A tyrosine in a short loop, lying just beyond a largely nonpolar stretch of helix, was the most distinctive residue of the target site. The target was a saccharopine dehydrogenase NADP binding domain-containing protein from Bacillales, possibly represented by a single domain, and the design was a 73-residue minibinder. All structures and binding effects described here were computed and would need confirmation by experiment.

Target sequence: MMKQDIVVVGGYGHVGGQICKMLGDVYPGRVYAAGRRLEQAESFCQTMNGKVKPLQLTADESVDWQWLERTKLVIMCIDQESPAFARKCLMNGTHYMDISAKGSFLSQLEKLNAESCEATGVLSVGLALV

Starting binder: LPLAAAPIQPDEEGEMIFLIFEGGQLVGVAVAQRLSPTELRVDDVKAPPELQERIRRFVRELPKTRAFQERHR

This is the structural model for those sequences.
Amino acid sequence: MMKQDIVVVGGYGHVGGQICKMLGDVYPGRVYAAGRRLEQAESFCQTMNGKVKPLQLTADESVDWQWLERTKLVIMCIDQESPAFARKCLMNGTHYMDISAKGSFLSQLEKLNAESCEATGVLSVGLALV
Amino acid sequence: LPLAAAPIQPDEEGEMIFLIFEGGQLVGVAVAQRLSPTELRVDDVKAPPELQERIRRFVRELPKTRAFQERHR
């Protein structure tokens, strides 16, 4: 099974939208602007000429595993209370990048790095390289 | 202002995606192929024209840094 899609959670927000636009030019038709409000995702994507597609997504442990099978990378742009979604991504071979994590949530994600011996996805959090 | 990146770790195919920040602001995206532990081939950069070459050099030099090597073995 080949994973190809890039899903930006918070993808119709300020930072997530910029990411979607830039990645949509590189990977046309493979980038999803995702979040809980389908209408907002659809509105954002109307101007993208099919390069970015809308996706209604609740980013928690209930996420559909068949969706994960198609997804190469998740870029997380919103705050979360629990690392459960990230863990599910990593255990299903979906790479996970978080640009919003801070405080106690960042600490929880760092614990996933320590627990990752069975994970097949890659976790990326934290500091920008200089 | 100096550039910073938030890369994913390479997958088995060696593809890396970089979100590029300047002064805390997202200014570009770079896509590169990991050719060896110390070499990246930059395949695409989406950024303002004036930042294109700066971003390419920045990404190309990342594998030489200790921080990158420690994080992306």

Each round tested one change against the reference, the best design up to that point, which at first was the starting binder.

## Round 1: Pro10Val

Binder Pro10, in the loop after the first strand, had no persistent contact with the target. Our model estimated that Pro10Val greatly boosted binding, and the variant became the reference. Valine lay against target Lys72 and His95 and formed a backbone hydrogen bond to His95. Binder Ile8 also gained contacts with target Val122 and Ser124, although the salt bridge from binder Asp11 to target Lys72 and the contact of binder Leu62 with target Leu129 disappeared. Proline lacks an amide hydrogen and restricts the backbone, so its removal probably let the loop pair with the target strand.

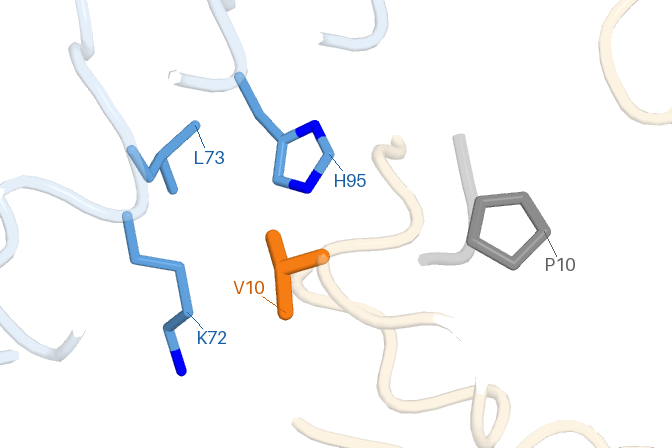
Pro10Val near target Lys72, Leu73 and His95, with the old binder overlaid on the new pose, the old side chain in gray, the new one in orange and target residues in blue. The close-ups each come from a single predicted structure, whose polar contacts are dashed; a bond that most other predictions lack is treated as absent in the text.

## Round 2: Leu19Tyr

Binder Leu19, on the second strand, rested on target Ile19, Met97 and Ile99. For the Leu19Tyr variant, predicted affinity declined sharply. The binder could not be placed with confidence, so no new contacts could be assigned. A large, rigid ring with a polar tip may have been too much for this nonpolar patch to accommodate.

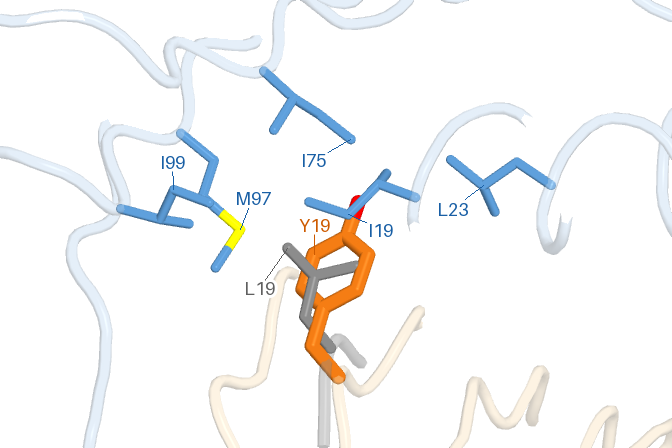
Leu19Tyr among target Ile19, Leu23, Ile75, Met97 and Ile99.

## Round 3: Ala5Ile

Binder Ala5, on the first strand, shared a main-chain hydrogen bond with target Ala128. The binder carrying Ala5Ile was predicted to underperform the reference by a wide margin. Isoleucine kept that bond, and both it and binder Leu3 reached target Val130. However, the bond from binder Val10 to target His95 was lost, as was the contact of binder Leu19 with target Met97. The branched side chain may have favored the chain's end at the expense of more central interactions.

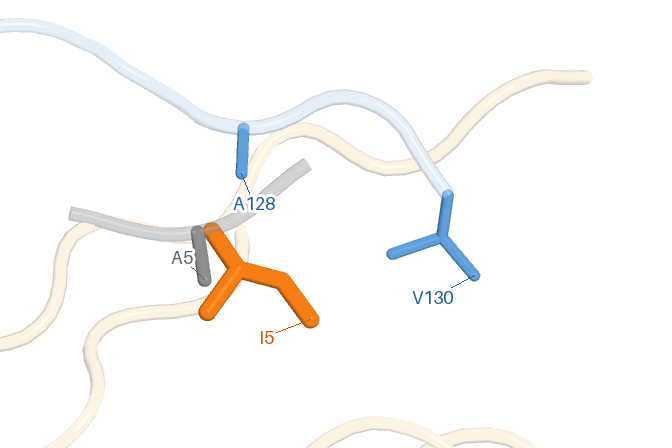
Ala5Ile beside target Ala128 and Val130.

## Round 4: Val31Asn

Binder Val31, on the third strand, leaned against target Tyr27. The computed effect of Val31Asn on binding was strongly unfavorable. Asparagine only grazed the tyrosine, and binder Pro7 and Ile8 lost their respective links to target Ser124 and Val122. A polar amide was probably a poor partner for the ring, and asparagine also suits a strand less well than valine.

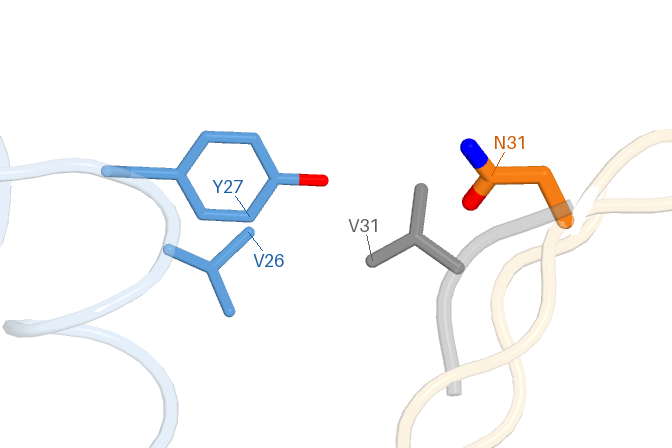
Val31Asn next to target Val26 and Tyr27.

## Round 5: Leu62Pro

Binder Leu62, in the first helix, touched target Ala128 and Val130. When Leu62Pro was assessed, the modelled binder underperformed the reference. Proline made no lasting target contact and the pose moved. Binder Ala4 and Phe21 left target Leu127, and binder Ala5 lost its bond to target Ala128. Proline probably disturbed the helix while also removing its nonpolar reach toward the target.

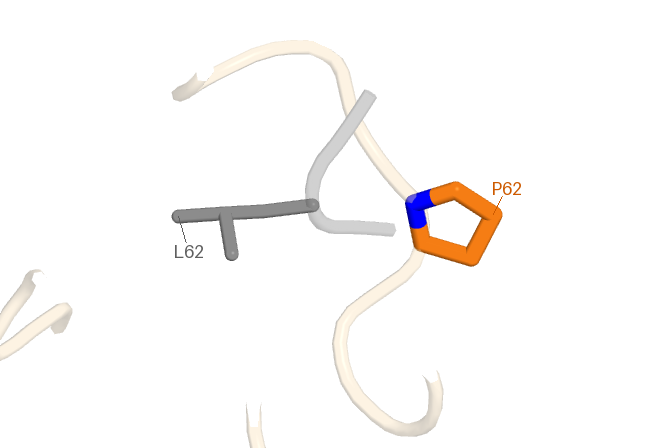
Leu62Pro, with the old binder overlaid on the new pose and no target residue near enough to draw.

## Round 6: Leu62Met

The same binder leucine, adjoining target Ala128 and Val130, was next changed to methionine. The predicted affinity of Leu62Met came out about even with the reference, which was retained. Methionine settled against target Leu129 instead. Binder Gln9 gained a backbone bond to target His95, while binder Ala5 and Pro7 lost their backbone bonds. A flexible, nonpolar residue compatible with a helix appeared sufficient here.

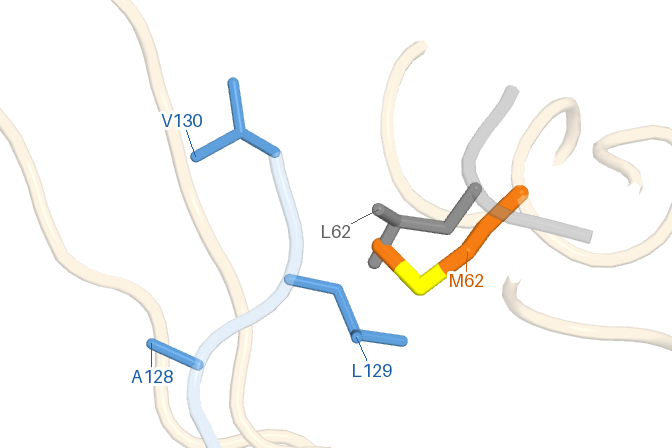
Leu62Met alongside target Ala128, Leu129 and Val130.

## Round 7: Ile8Asn

Binder Ile8, on the first strand, nestled among target Leu73, His95, Met97, Val122 and Ser124. Our model estimated that Ile8Asn diminished binding. Asparagine still touched Met97 and Ser124 and hydrogen-bonded to the backbone of target Tyr96, but it gave up the other neighbors. The backbone bond to target His95 passed from binder Val10 to Gln9. The added polar interaction apparently did not repay the lost nonpolar packing.

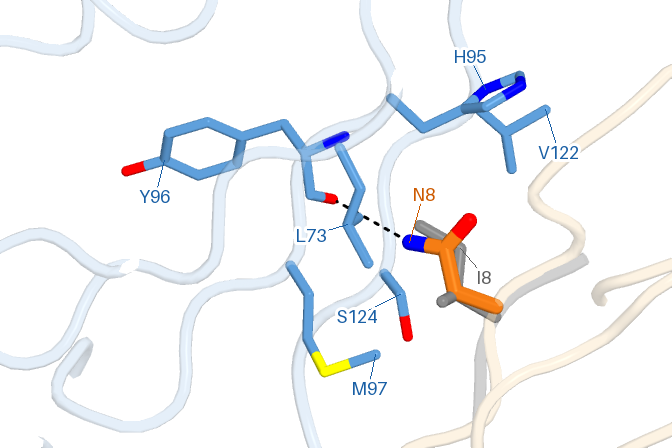
Ile8Asn amid target Leu73, His95, Tyr96, Met97, Val122 and Ser124.

## Round 8: Pro7Ser

Binder Pro7, also on the first strand, made a backbone hydrogen bond to target Ser124. For the Pro7Ser variant, predicted affinity improved, and this design, which kept Val10, became the reference. Serine merely brushed target Met97, Gly126, Leu127 and Leu129. Binder Ala4 and Ile8 each lost a contact, and binder Ala5 exchanged target Ala128 for Leu129 as its main-chain partner. The contacts did not explain the gain, although removing proline may have let the strand relax.

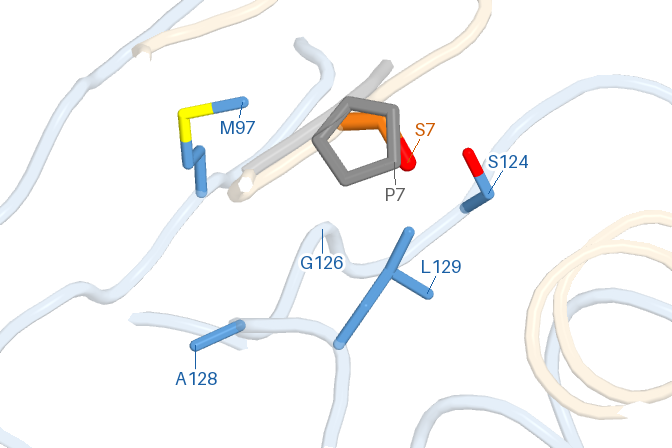
Pro7Ser near target Met97, Ser124, Gly126, Ala128 and Leu129.

## Round 9: Val10Ile

In the reference, binder Val10 touched target Lys72 and Leu73 and bonded through its backbone to target His95. The binder carrying Val10Ile was predicted to roughly match the reference, and the change was not kept. Isoleucine preserved the Lys72 contact and the His95 bond, while the salt bridge from binder Glu15 to target Lys72 was lost. The extra carbon seemed to add little once the backbone bond was in place.

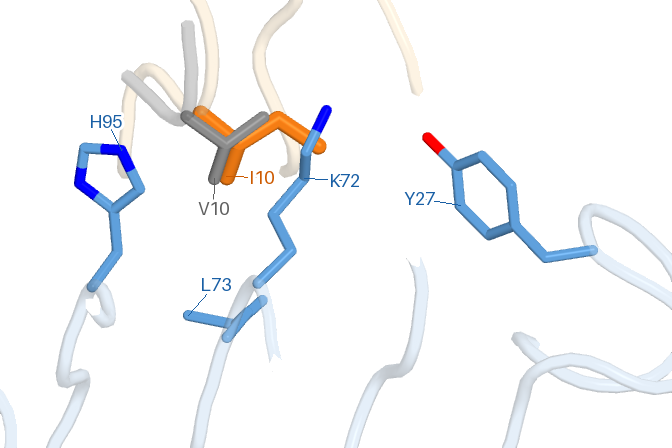
Val10Ile beside target Tyr27, Lys72, Leu73 and His95.

## Round 10: Lys46Phe

Binder Lys46, on the fourth strand, stretched across target Met22, Asp25 and Val26. The computed effect of Lys46Phe on binding was markedly unfavorable. Phenylalanine retained only Val26, and binder Val31 and Val10 parted from target Tyr27 and Leu73, respectively. Lysine probably suited this helix surface because its flexible chain could cover nonpolar residues while bringing a positive charge near the aspartate, although no salt bridge was seen.

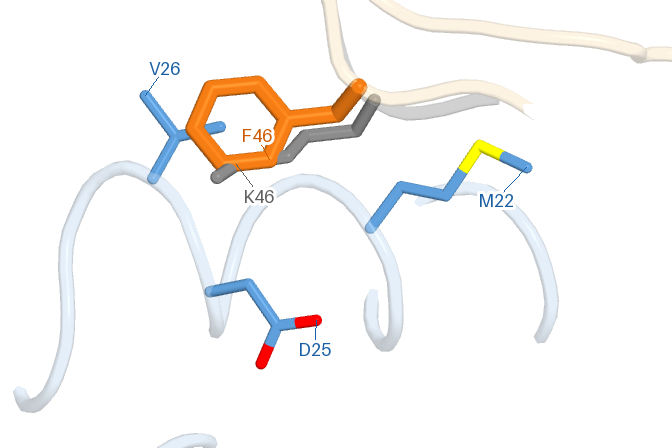
Lys46Phe facing target Met22, Asp25 and Val26.

## Round 11: Ala5Glu

Binder Ala5 now formed its main-chain hydrogen bond with target Leu129. When Ala5Glu was assessed, the modelled binder performed much like the reference, which stayed in place. Glutamate bonded to the backbone of target Ala128 instead, and binder Ala4, Ile8 and Phe21 each picked up a contact. This position seemed to work through its backbone, accepting an unbranched start to the side chain more readily than isoleucine, though those two changes were tested on different references.

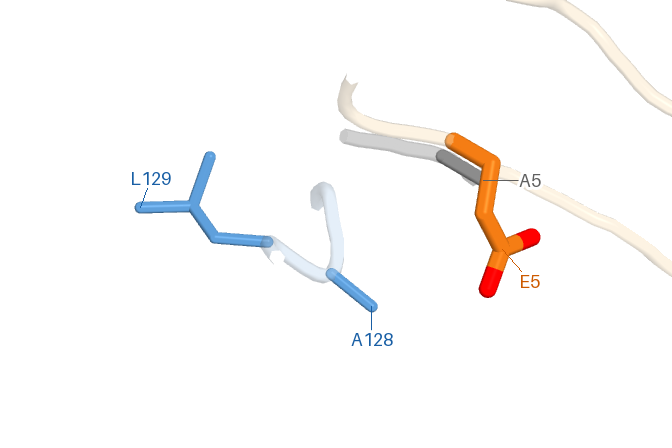
Ala5Glu next to target Ala128 and Leu129.

## Round 12: Ile8Val

Binder Ile8 was now surrounded by target Leu73, His95, Met97 and Gly126. The predicted affinity of Ile8Val came out about level with the reference, and isoleucine was retained. Valine contacted target Leu73, Met97 and Val122, while binder Val10 took up a contact with target His95. Together with the asparagine result, this suggested that nonpolar character mattered more here than exact size.

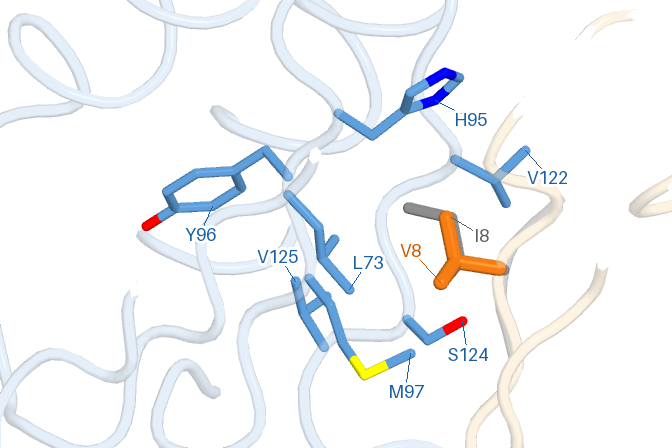
Ile8Val among target Leu73, His95, Met97, Val122 and Ser124.

## Round 13: Glu12Ala

Binder Glu12, in the loop before the second strand, lay against target Val122. Our model estimated that Glu12Ala left binding essentially unchanged, and it was not carried forward. Alanine scarcely reached Val122, and binder Val10 gained a contact with target His95. Neither the length nor the charge of glutamate appeared important.

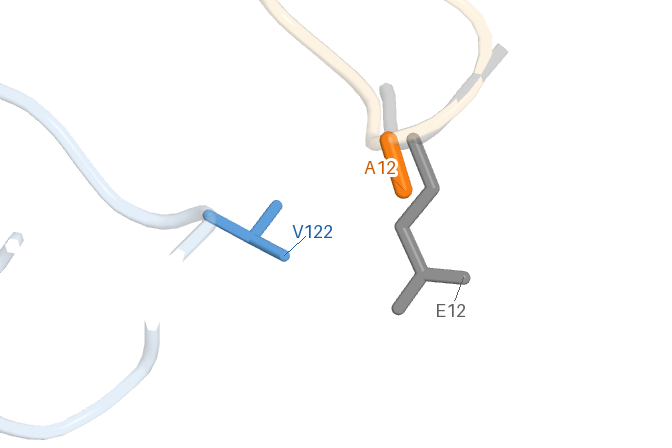
Glu12Ala near target Val122.

## Round 14: Ile17Asn

Binder Ile17, on the second strand, pressed against target Tyr27. For the Ile17Asn variant, predicted affinity fell steeply. Asparagine replaced that packing with a hydrogen bond to the same tyrosine, and no other contacts changed. As at binder position 31, the ring seemed to need a nonpolar neighbor, and the loss of a strand-favoring residue may have added to the cost.

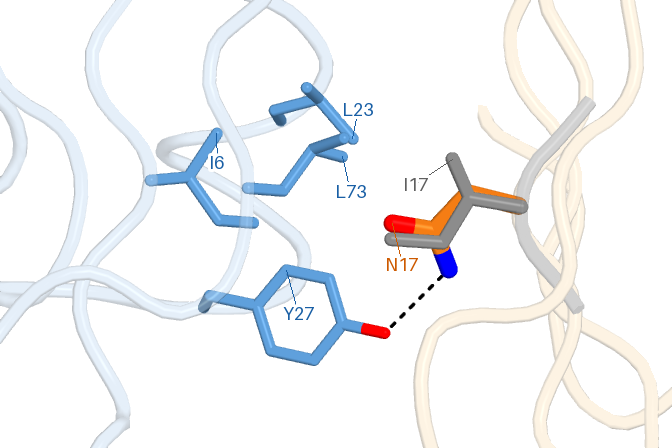
Ile17Asn beside target Ile6, Leu23, Tyr27 and Leu73.

## Round 15: Leu19Thr

Binder Leu19 in this reference contacted target Ile19 and Met97. The binder carrying Leu19Thr was predicted to bind about as well as the reference, so leucine remained. Threonine held both contacts, and binder Leu26 additionally reached target Val15. Since threonine also bears a hydroxyl, the earlier tyrosine result probably reflected bulk more than polarity.

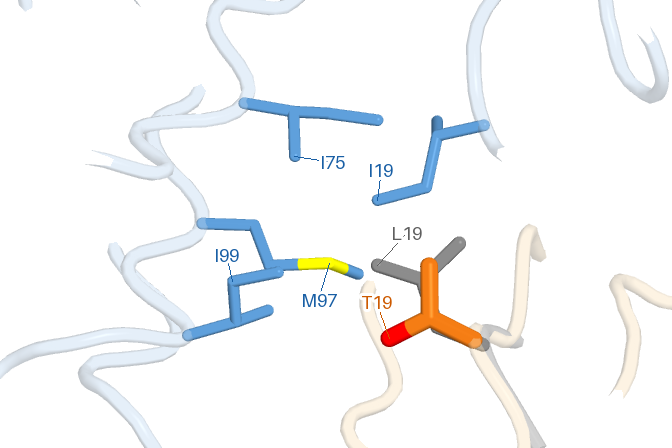
Leu19Thr against target Ile19, Ile75, Met97 and Ile99.

## Round 16: Arg71His

Binder Arg71, in the second helix, ran alongside target Leu127 and Leu129. The computed effect of Arg71His on binding was negligible, and the reference was unchanged. Histidine made only glancing contact with target Asn113, Val122 and Leu123. The arginine's packing near the end of the binder therefore seemed dispensable.

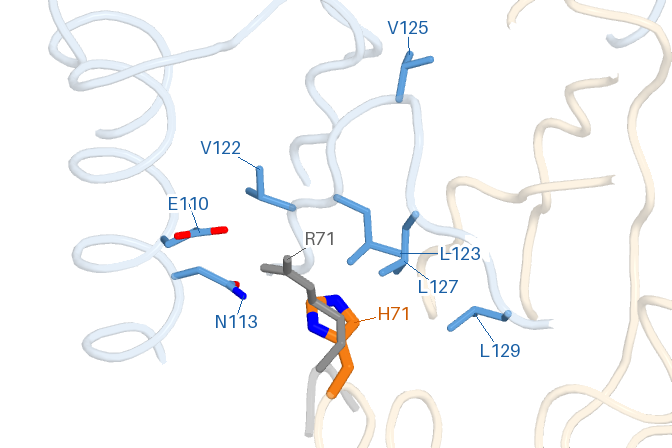
Arg71His near target Asn113, Val122, Leu123, Leu127 and Leu129.

## Round 17: Val10Trp

Binder Val10, with its contacts to target Lys72 and Leu73 and its backbone bond to target His95, was changed to tryptophan. On assessment, the modelled Val10Trp binder performed on a par with the reference, and valine was kept. Tryptophan preserved those interactions and also spread over target Ile6, Tyr27 and His95. The salt bridge to target Lys72 passed from binder Glu15 to Asp11. Valine, isoleucine and tryptophan thus fared alike, consistent with their shared backbone bond mattering more than side-chain area.

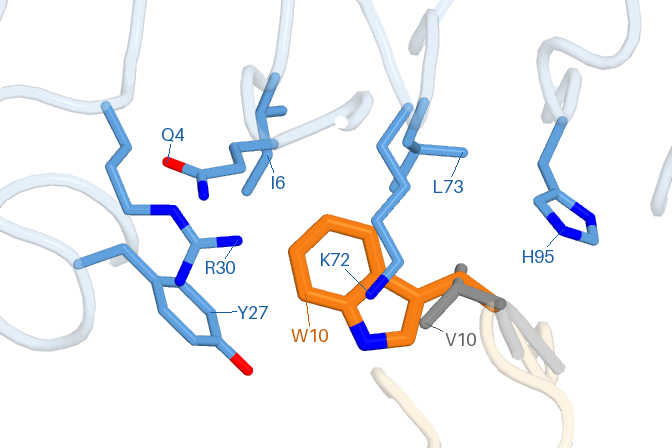
Val10Trp among target Ile6, Tyr27, Lys72, Leu73 and His95.

## The best design and the preferences of the site

The best design carried Pro10Val and Pro7Ser. It was predicted to bind far better than the starting binder, and its interface was modelled with confidence.

Final binder: LPLAAASIQVDEEGEMIFLIFEGGQLVGVAVAQRLSPTELRVDDVKAPPELQERIRRFVRELPKTRAFQERHR

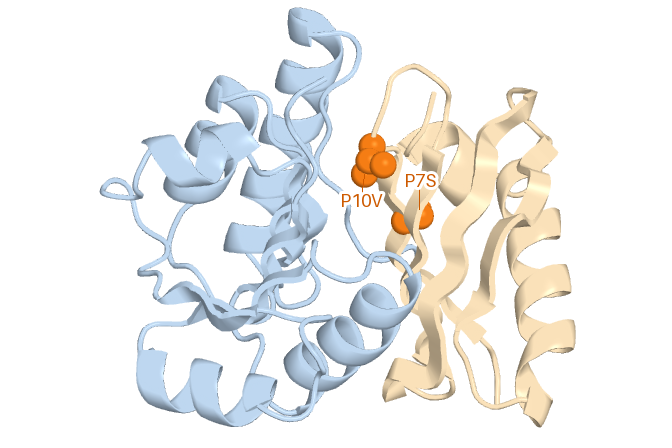
The whole final complex, with the target in pale blue, the binder in pale orange and the side chains that differ from the start as orange spheres.

The predictions favored a first strand and adjoining loop free of proline at binder positions 7 and 10, with position 10 bonding through its backbone to target His95. Nonpolar side chains of very different sizes served there. Binder position 8 called for an aliphatic residue, isoleucine or valine, against target Leu73 and Met97. Around target Tyr27, the models preferred the branched nonpolar residues at binder positions 17 and 31. They also favored a modestly sized residue at binder position 19, facing target Ile19 and Met97, and lysine at binder position 46, across target Met22, Asp25 and Val26. Binder positions 12 and 71 tolerated the replacements tried, and position 62 accepted leucine or methionine.

The changes to avoid, according to the predictions, were asparagine at binder positions 8, 17 and 31, even where it added a hydrogen bond, large aromatic rings at 19 and 46, isoleucine at 5, and proline in the helix at 62.